# Building a helical minibinder around an exposed tryptophan on lactoylglutathione lyase

The feature to notice on this target is a tryptophan near the end of its chain, a broad aromatic surface that several binder side chains can share. It sits on a helix, followed by a short loop, with a strand surface rich in methionine close by. The target is lactoylglutathione lyase from Rhodobacterales, an enzyme family known for helping to detoxify methylglyoxal. The binder is an 82-residue minibinder made of four helices. Every structure and every outcome below was computed, not measured, so experiments could disagree.

Target sequence: MTAHTTAPAQPQMIFVNLPSTDIARARAFYAGLGFPFDERFCNSDSLMVGVSDTIHLMILDREKFASFSPCPVAPGGTVGALVCLSQPSAASVDAFVTRALVHGGRDNNKTQEAGDFMYGRSVCDPDGNVLEIMWMDVDRALKAWGMAA

Starting design: GEEERAREIIRRIEEFQREALRVDVESRAAKRRYARRLRRFLRENFGEETEISPEVRLALATLLYIAWRKFGDMEELIRLAE

Predicted starting complex, target first:
Amino acid sequence: MTAHTTAPAQPQMIFVNLPSTDIARARAFYAGLGFPFDERFCNSDSLMVGVSDTIHLMILDREKFASFSPCPVAPGGTVGALVCLSQPSAASVDAFVTRALVHGGRDNNKTQEAGDFMYGRSVCDPDGNVLEIMWMDVDRALKAWGMAA
Amino acid sequence: GEEERAREIIRRIEEFQREALRVDVESRAAKRRYARRLRRFLRENFGEETEISPEVRLALATLLYIAWRKFGDMEELIRLAE
């Protein structure tokens, strides 16, 4: 089944909420990386970042983020979640990192490699939210596993 | 048919996903046993010319992600299967 060849009843969606202390700075970062926005949900305290048709990041001013939380928001400098985004190639992983650095992000200097089938890196956005960026190729992985005598 | 075969293959892949989480990563022997079982399964079910349905491909990609998180060094894991 493909997501685009039948009339699916209601595709599952995910919205990942991330805190920010400077929405304008966050907008510049995600726009610089080439992400589209749903402007209906963007304003002075929020930013809706489109990752795909069904996957979104909602960047929220820290006070607004806290207003949705039943628990205290994690202090700055701590990590509560790692968001891992796929990329179509190893080259696009490196390009993503380069663009992140140009637009105010930080390289976390973490690299994951496996043969010719898996490559990943890690950056922070300007607010310190961790974005892992990974490419993997199932066909090449199968070959590496099935051909490893 | 094909649908039933895909569901069974997916069920087995999902068993490997769950088993990965239980492997003691400090035990070289446990890692080797897991890796060898996975290699055998992949060889038995996915030849070079096997066409892979989107559902099976997603299950395999999920397994690769889980293995990456659990084991870290995927090249070592593959070598242990030898």
């Amino acid at each position: 089944m493909t997501a685009h060849t039948t009339a699916p009843a209601q595709p599952q969606m995910i919205f990942v909420n991330l805190p920010s202390t400077d929405i304008a700075r966050a907008r510049a970062f995600y726009a610089g990386l080439g992400f589209p926005f749903d402007e209906r949900f963007c304003n002075s305290d929020s930013l809706m970042v489109g990752v795909s048709d069904t996957i979104h990041l909602m960047i929220l001013d820290r006070e607004k983020f806290a207003s949705f939380s039943p628990c205290p928001v994690a202090p700055g400098g701590t990590v509560g979640a790692l968001v891992c985004l796929s990329q179509p190639s190893a080259a696009s992983v490196d390009a993503f990192v380069t663009r992140a650095l140009v637009h105010g992000g930080r390289d976390n200097n973490k690299t994951q490699e496996a043969g010719d089938f898996m490559y990943g890196r890690s950056v922070c956005d300007p607010d310190g939210n961790v974005l892992e960026i990974m490419w993997m190729d199932v066909d090449r992985a199968l070959k590496a596993w099935g051909m490893a005598a | 048919g094909e649908e039933e075969r895909a569901r069974e293959i997916i069920r087995r892949i999902e068993e490997f996903q769950r088993e990965a989480l239980r492997v003691d990563v400090e035990s070289r022997a446990a890692k080797r046993r897991y890796a060898r079982r996975l290699r055998r399964f992949l060889r038995e079910n996915f030849g070079e010319e096997t066409e892979i349905s989107p559902e099976v491909r997603l299950a395999l990609a999920t397994l690769l992600y889980i293995a990456w998180r659990k084991f870290g060094d995927m090249e070592e894991l593959i070598r242990l299967a030898e």

The tryptophan is the target's Trp145. In the starting design it was surrounded by the binder's Ala35, Leu38, Arg39 and Leu42 from helix 2, and by Leu77 and Ile78 from helix 4. The binder's helix 3 ran across the target's Val138 and Asp139 and on to the strands. Each design below was compared with the running best at that point.

## Helix 3 over the target's Val138 and Asp139

The first design put phenylalanine in place of Leu64, in the middle of the binder's helix 3. The model saw practically no difference in binding, so the starting design remained the running best. Leu64 had rested on the target's Met136, Val138 and Ala141. Phe64 kept Met136 and Ala141, gave up Val138, and reached Leu142 and Trp145. One greasy side chain probably stood in for another, with the contacts redistributed.

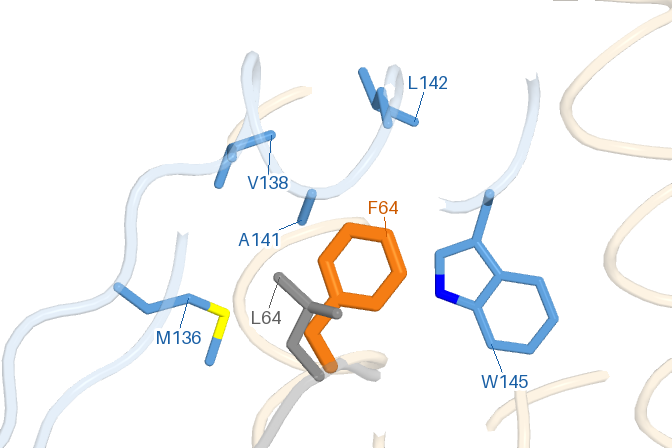
Phenylalanine in place of Leu64, with the old side chain in gray, the new one in orange and the target's Met136, Val138, Ala141, Leu142 and Trp145 in blue. Throughout, dashed lines are the polar contacts of just the one model drawn; only those that persist from model to model count as bonds in the text.

Next came phenylalanine in place of Arg57, near the start of helix 3. This was a predicted loss, and the running best was unchanged. Arg57 had lain against the target's Val138 and formed a salt bridge with the target's Asp139. The model could not place Phe57 with confidence. A likely reason is that phenylalanine has no charge with which to answer an aspartate.

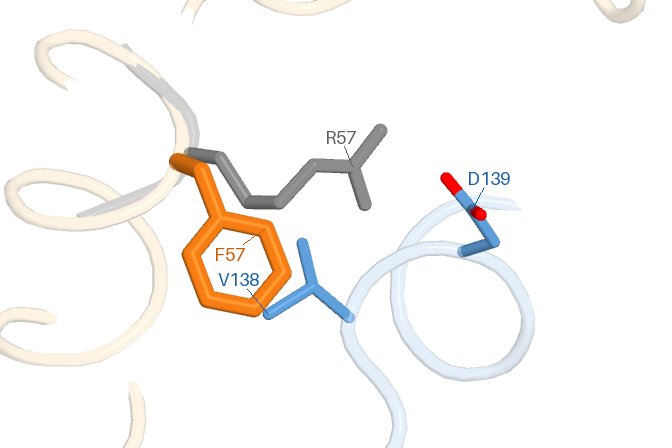
Phenylalanine in place of Arg57, shown with the target's Val138 and Asp139.

## From the Phe46 loop to the strand at Gln112

Another design carried tyrosine in place of Phe46, in the loop after helix 2. It was less likely to bind, by the model, and was not carried forward. Phe46 had sat against the target's Leu142, whereas Tyr46 lost that contact and only grazed the target's Met147. New contacts from the binder's Leu42 to Met147 and from its Ala81 to Trp145 did not make up for it. The added hydroxyl is polar, which may suit this greasy spot poorly.

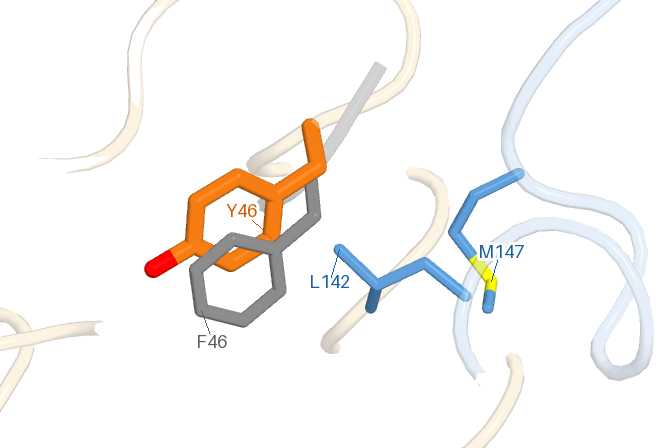
Tyrosine in place of Phe46, shown with the target's Leu142 and Met147.

Two changes then came together: threonine in place of Arg57 and glutamine in place of Glu75, the latter on helix 4. The modelled interaction got much weaker, and the running best stood. Arg57 had its salt bridge to the target's Asp139, while the side chain of Glu75 had hydrogen-bonded to the backbone of the target's Gly115 and touched Ala114. Neither replacement settled into a reliable position. Both changes removed a charge, which may have mattered, but the pair cannot show how much each one cost.

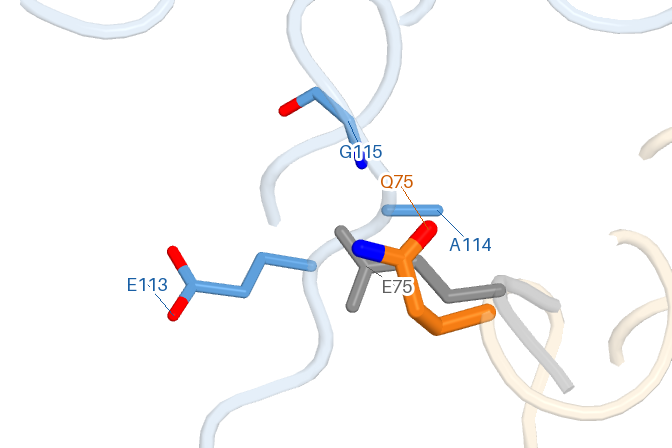
Glutamine in place of Glu75, shown with the target's Glu113, Ala114 and Gly115.

The next design had methionine in place of Trp68, toward the end of helix 3. It was predicted to diminish binding, so Trp68 stayed. Trp68 had covered the target's Gln112, Met118 and Met134 and hydrogen-bonded to Gln112. Met68 still touched all three but lost the hydrogen bond, and the binder's Leu64 let go of Val138 and Ala141. Methionine is smaller and cannot hydrogen-bond through its side chain as tryptophan can, which plausibly explains the loss.

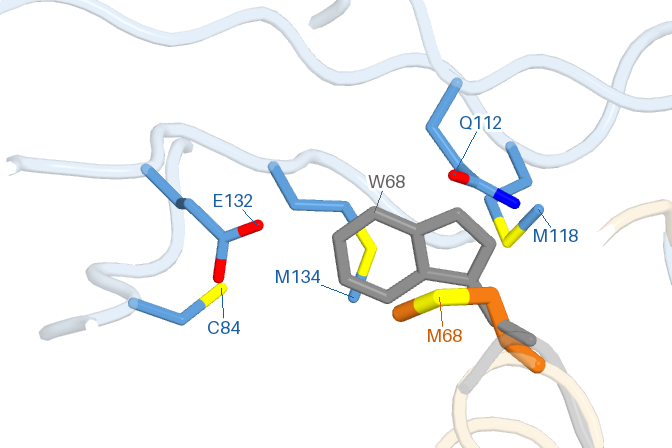
Methionine in place of Trp68, shown with the target's Cys84, Gln112, Met118, Glu132 and Met134.

## Helix 4 and the end of the binder chain

At the binder's last residue, asparagine took the place of Glu82. Predicted binding was essentially level, and the running best did not move. Glu82 had touched the target's Ala149, and Asn82 held no lasting contact with the target. That single contact was probably worth little.

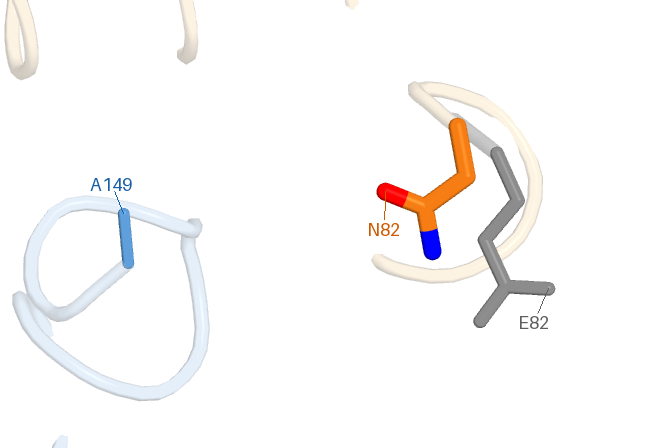
Asparagine in place of Glu82, shown with the target's Ala149.

A further design paired aspartate in place of Glu48, in the loop after helix 2, with phenylalanine in place of Ile78 on helix 4. Together they gave a predicted loss and were dropped. Glu48 had held no steady contact, and Asp48 gained one with the target's Ala148. Ile78 had touched the target's Phe117, Ala144 and Trp145, but Phe78 kept only Trp145. The poorer fit of the larger ring is a reasonable suspect, though the two changes were never separated.

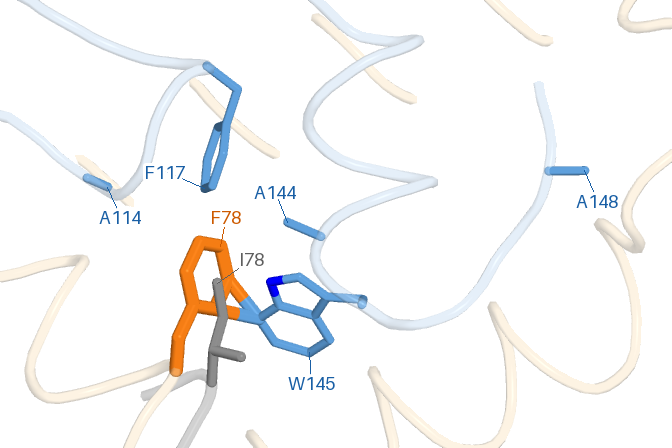
Phenylalanine in place of Ile78, shown with the target's Ala114, Phe117, Ala144, Trp145 and Ala148.

Another pair followed: tyrosine in place of Glu55, at the start of helix 3, and isoleucine in place of Glu75. By the model this design was on a par with the running best, which was kept. Residue 55 had no steady target contact before or after. Ile75 lost the hydrogen bond to the backbone of the target's Gly115, kept Ala114 and added Phe117. Greasy contact may have offset the lost hydrogen bond, although a contribution from Tyr55 cannot be excluded.

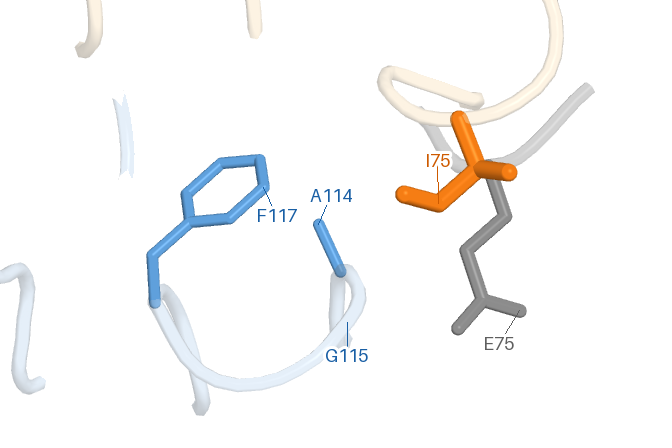
Isoleucine in place of Glu75, shown with the target's Ala114, Gly115 and Phe117.

## Helix 3 at positions 61, 58 and 67

Tyrosine in place of Ala61, midway along helix 3, was predicted to boost binding, and this design became the running best. Ala61 had only brushed the target's Met136 and Val138. Tyr61 lay firmly against both and added Met134. The likely reason is size: a large aromatic side chain covers methionine and valine that a methyl group leaves mostly open.

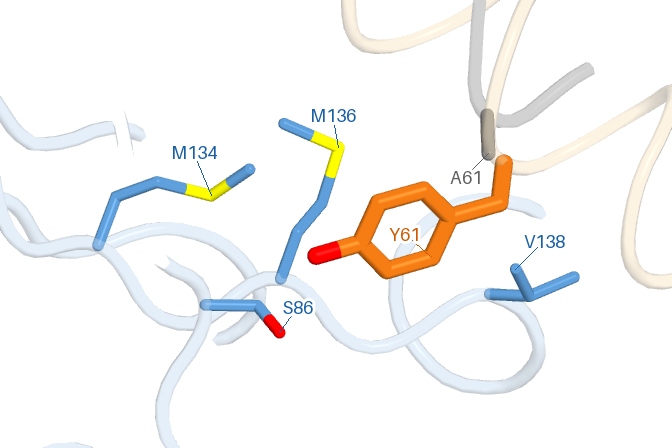
Tyrosine in place of Ala61, shown with the target's Ser86, Met134, Met136 and Val138.

With Tyr61 in place, the next design tried arginine in place of Leu58. The modelled interaction got weaker, and the Tyr61 design remained the running best. Neither Leu58 nor Arg58 had a steady contact with the target. Elsewhere, the binder's Ala35 lost Trp145 and its Leu64 lost Val138 and Ala141, while its Met74 gained Met118 and Trp145. Leu58 may support the binder's own packing, where a charge would be unwelcome.

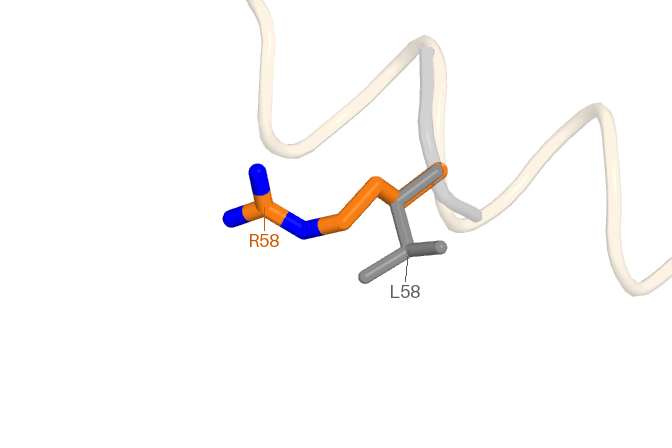
Arginine in place of Leu58, with no target residue close enough to be drawn.

Then came glutamate in place of Ala67, further along helix 3. This was a predicted gain, and the design, now with both Tyr61 and Glu67, became the running best. Ala67 had made no steady contact, and Glu67 only skimmed the target's Trp145. Nearby, the binder's Arg43 exchanged its contacts with Gly146, including a hydrogen bond to the backbone, for one with Met147, which Leu42 also reached. These shifts do not clearly explain the gain; the new negative charge may have helped.

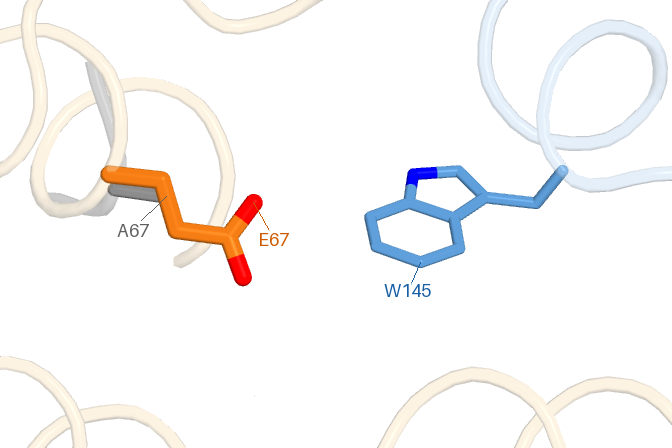
Glutamate in place of Ala67, shown with the target's Trp145.

## Trp145 and the loop that follows it

Arginine in place of Gln17 on helix 1 and isoleucine in place of Leu42 on helix 2 were introduced together. The design was more likely to bind, by the model, and became the running best. Residue 17 touched nothing on the target either way, and Ile42 kept Leu42's contacts with Leu142, Trp145 and Met147. Around them, the side chain of Arg43 regained its hydrogen bond to the backbone of Gly146, and Phe46 touched Leu142 and Met147. The binder's Tyr65 lost Met136 and its Trp68 lost Cys84. The credit cannot be divided between the two changes.

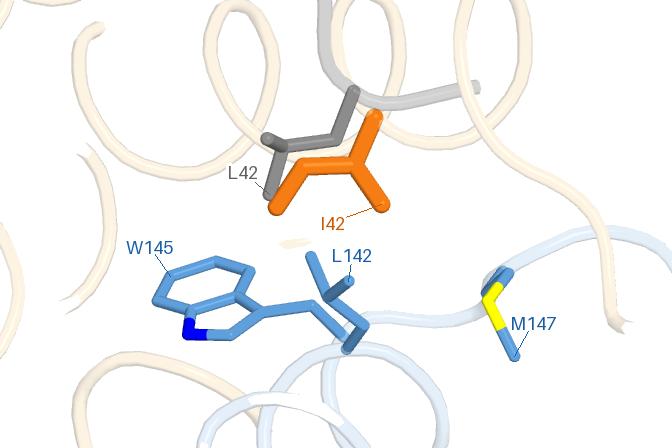
Isoleucine in place of Leu42, shown with the target's Leu142, Trp145 and Met147.

Leucine in place of Ile52, in the loop before helix 3, left the prediction about where it was, and the running best was retained. Ile52 had glanced off the target's Asp139 and Leu142, and Leu52 did the same while also grazing Val138. The binder's Phe46 lost a backbone-to-backbone hydrogen bond with Ala148, and Trp68 lost Met134. Two greasy side chains of the same size were probably interchangeable here.

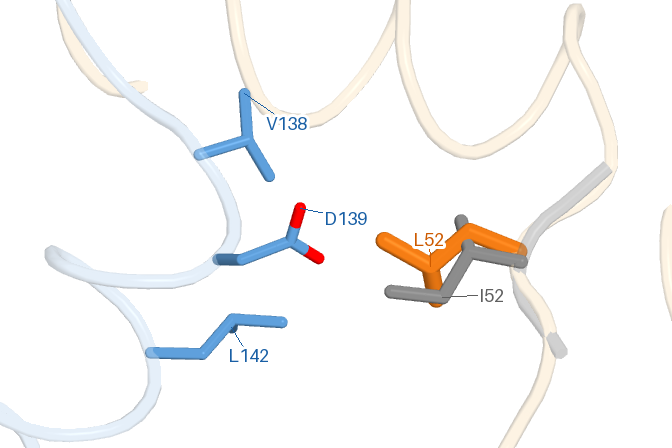
Leucine in place of Ile52, shown with the target's Val138, Asp139 and Leu142.

The next design returned position 61 to its original residue, with alanine in place of Tyr61. It was a predicted loss, so Tyr61 stayed. The firm contacts with the target's Met134, Met136 and Val138 shrank to slight ones with the last two. Tyr65 picked up Met136, but that did not compensate. The lost aromatic surface is the simplest explanation.

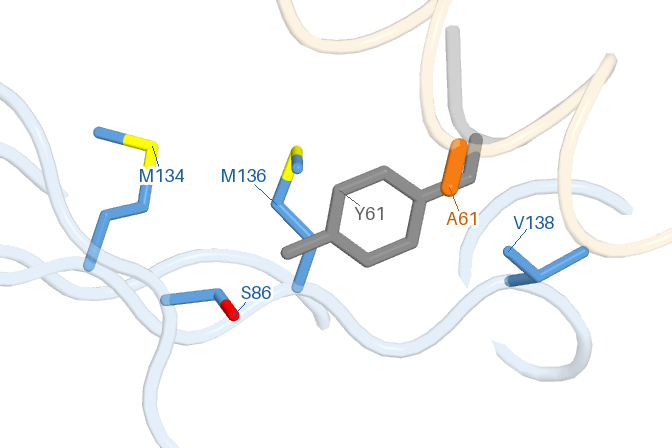
Alanine in place of Tyr61, shown with the target's Ser86, Met134, Met136 and Val138.

On helix 2, glutamate in place of Ala35 was predicted to diminish binding and was set aside. Ala35 had nestled against the target's Trp145, and Glu35 hydrogen-bonded to it instead. At the same time, Arg43 lost its hydrogen bond to Gly146, Leu77 lost Trp145 and Ile78 lost Ala144. A bulkier, charged side chain probably disturbed a close, greasy arrangement, and one new hydrogen bond did not repay that.

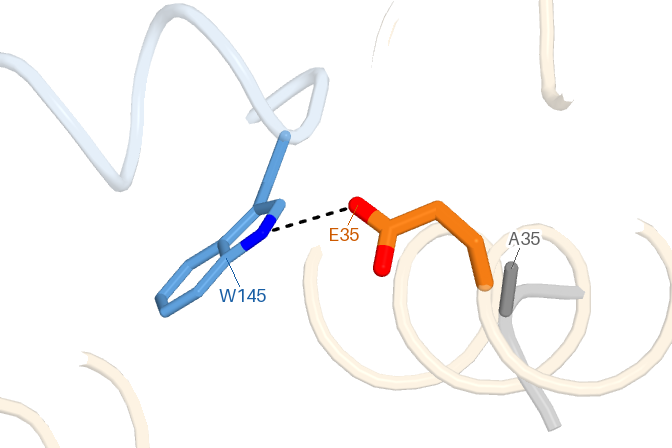
Glutamate in place of Ala35, shown with the target's Trp145.

Asparagine in place of Gly47, in the loop after helix 2, made no real difference to predicted binding, and the running best held. Gly47 had lightly touched the target's Met147 and Ala148, while Asn47 sat squarely on Ala148. Arg43 gained contact with Gly146, but Phe46 lost its backbone hydrogen bond with Ala148. Gain and loss may have cancelled.

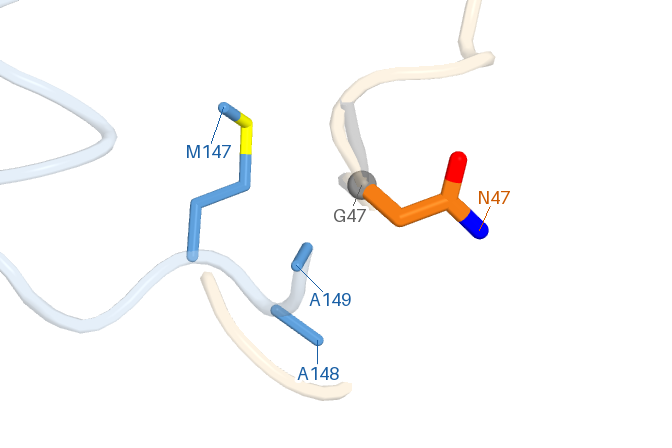
Asparagine in place of Gly47, shown with the target's Met147, Ala148 and Ala149.

Serine in place of Gly47 was likewise neutral in the model and was not adopted. Ser47 also settled on Ala148, and the same Phe46 hydrogen bond disappeared. A small polar side chain seems to be tolerated here without being rewarded.

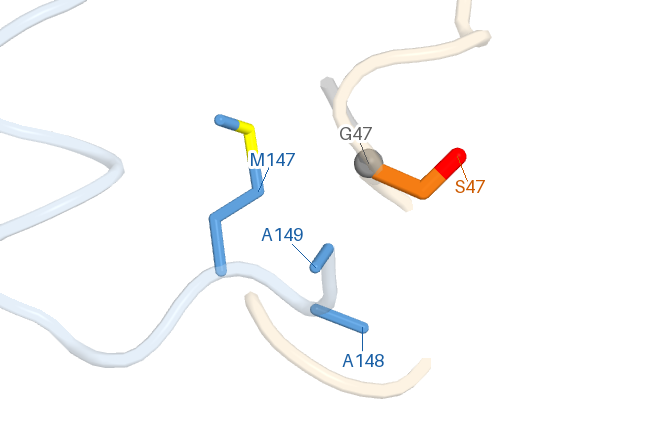
Serine in place of Gly47, shown with the target's Met147, Ala148 and Ala149.

Arginine in place of Glu67 brought a large predicted loss, and the running best kept its glutamate. Arg67 made fuller contact with the target's Trp145 than Glu67 had. However, Ile42 and Phe46 both lost Met147, and Phe46 lost its hydrogen bond with Ala148. Reversing the charge is the likeliest cause, since the added contact with Trp145 clearly did not help.

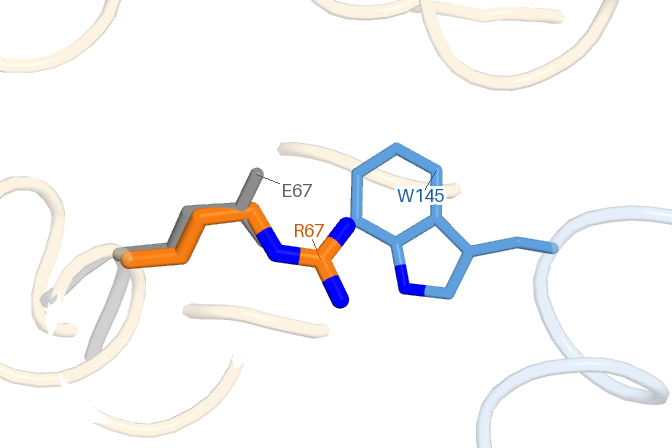
Arginine in place of Glu67, shown with the target's Trp145.

The overall best was therefore the design with Arg17, Ile42, Tyr61 and Glu67, predicted to bind far better than the starting design.

Final design: GEEERAREIIRRIEEFRREALRVDVESRAAKRRYARRLRRFIRENFGEETEISPEVRLALYTLLYIEWRKFGDMEELIRLAE

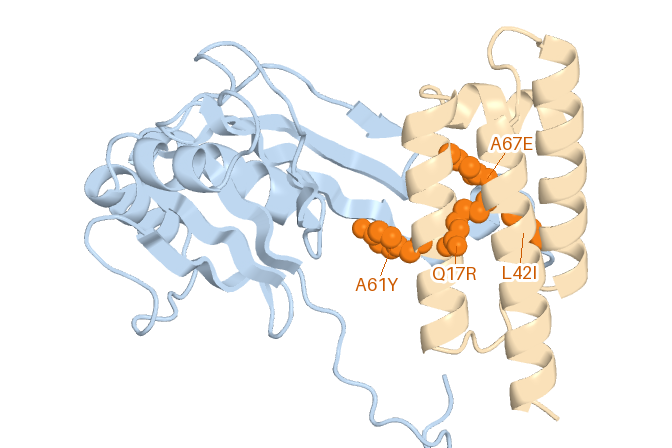
The whole final complex, with the target in pale blue, the binder in pale orange and the side chains that differ from the start as orange spheres.

## What this target wants from a binder

The predictions favor a greasy, closely fitted surround for the target's Trp145. Small Ala35 suited it better than glutamate, and Leu38, Leu77 and Ile78 completed it. Phenylalanine at 78 looked unhelpful, but it was tested only alongside a change at 48. Isoleucine at 42 belonged to a favorable pair, so its own worth is open.

Along helix 3, the clearest lesson is a large aromatic at position 61 over Met134, Met136 and Val138: tyrosine beat alanine in both directions. Trp68 was preferred to methionine over Gln112 and the neighboring methionines, and position 64 accepted either leucine or phenylalanine. Arg57 is worth keeping opposite Asp139. Arg69, which formed a salt bridge with the target's Glu132, was never varied.

Position 67 favored a negative charge, with alanine behind glutamate and arginine far behind, even though contacts explain this poorly. At 46, phenylalanine was preferred to tyrosine. Position 75 is less settled: isoleucine held level beside a second change, and glutamine appeared only in a pair that fared badly. Positions 47, 52 and 82 had little influence in the changes tried.

What to avoid, by these predictions, is charge pressed into the greasy surround at 35, a positive charge at 67, and arginine at 58, which matters even without touching the target. A new contact is not a gain in itself: both Glu35 and Arg67 engaged Trp145, and both designs were predicted to bind less well.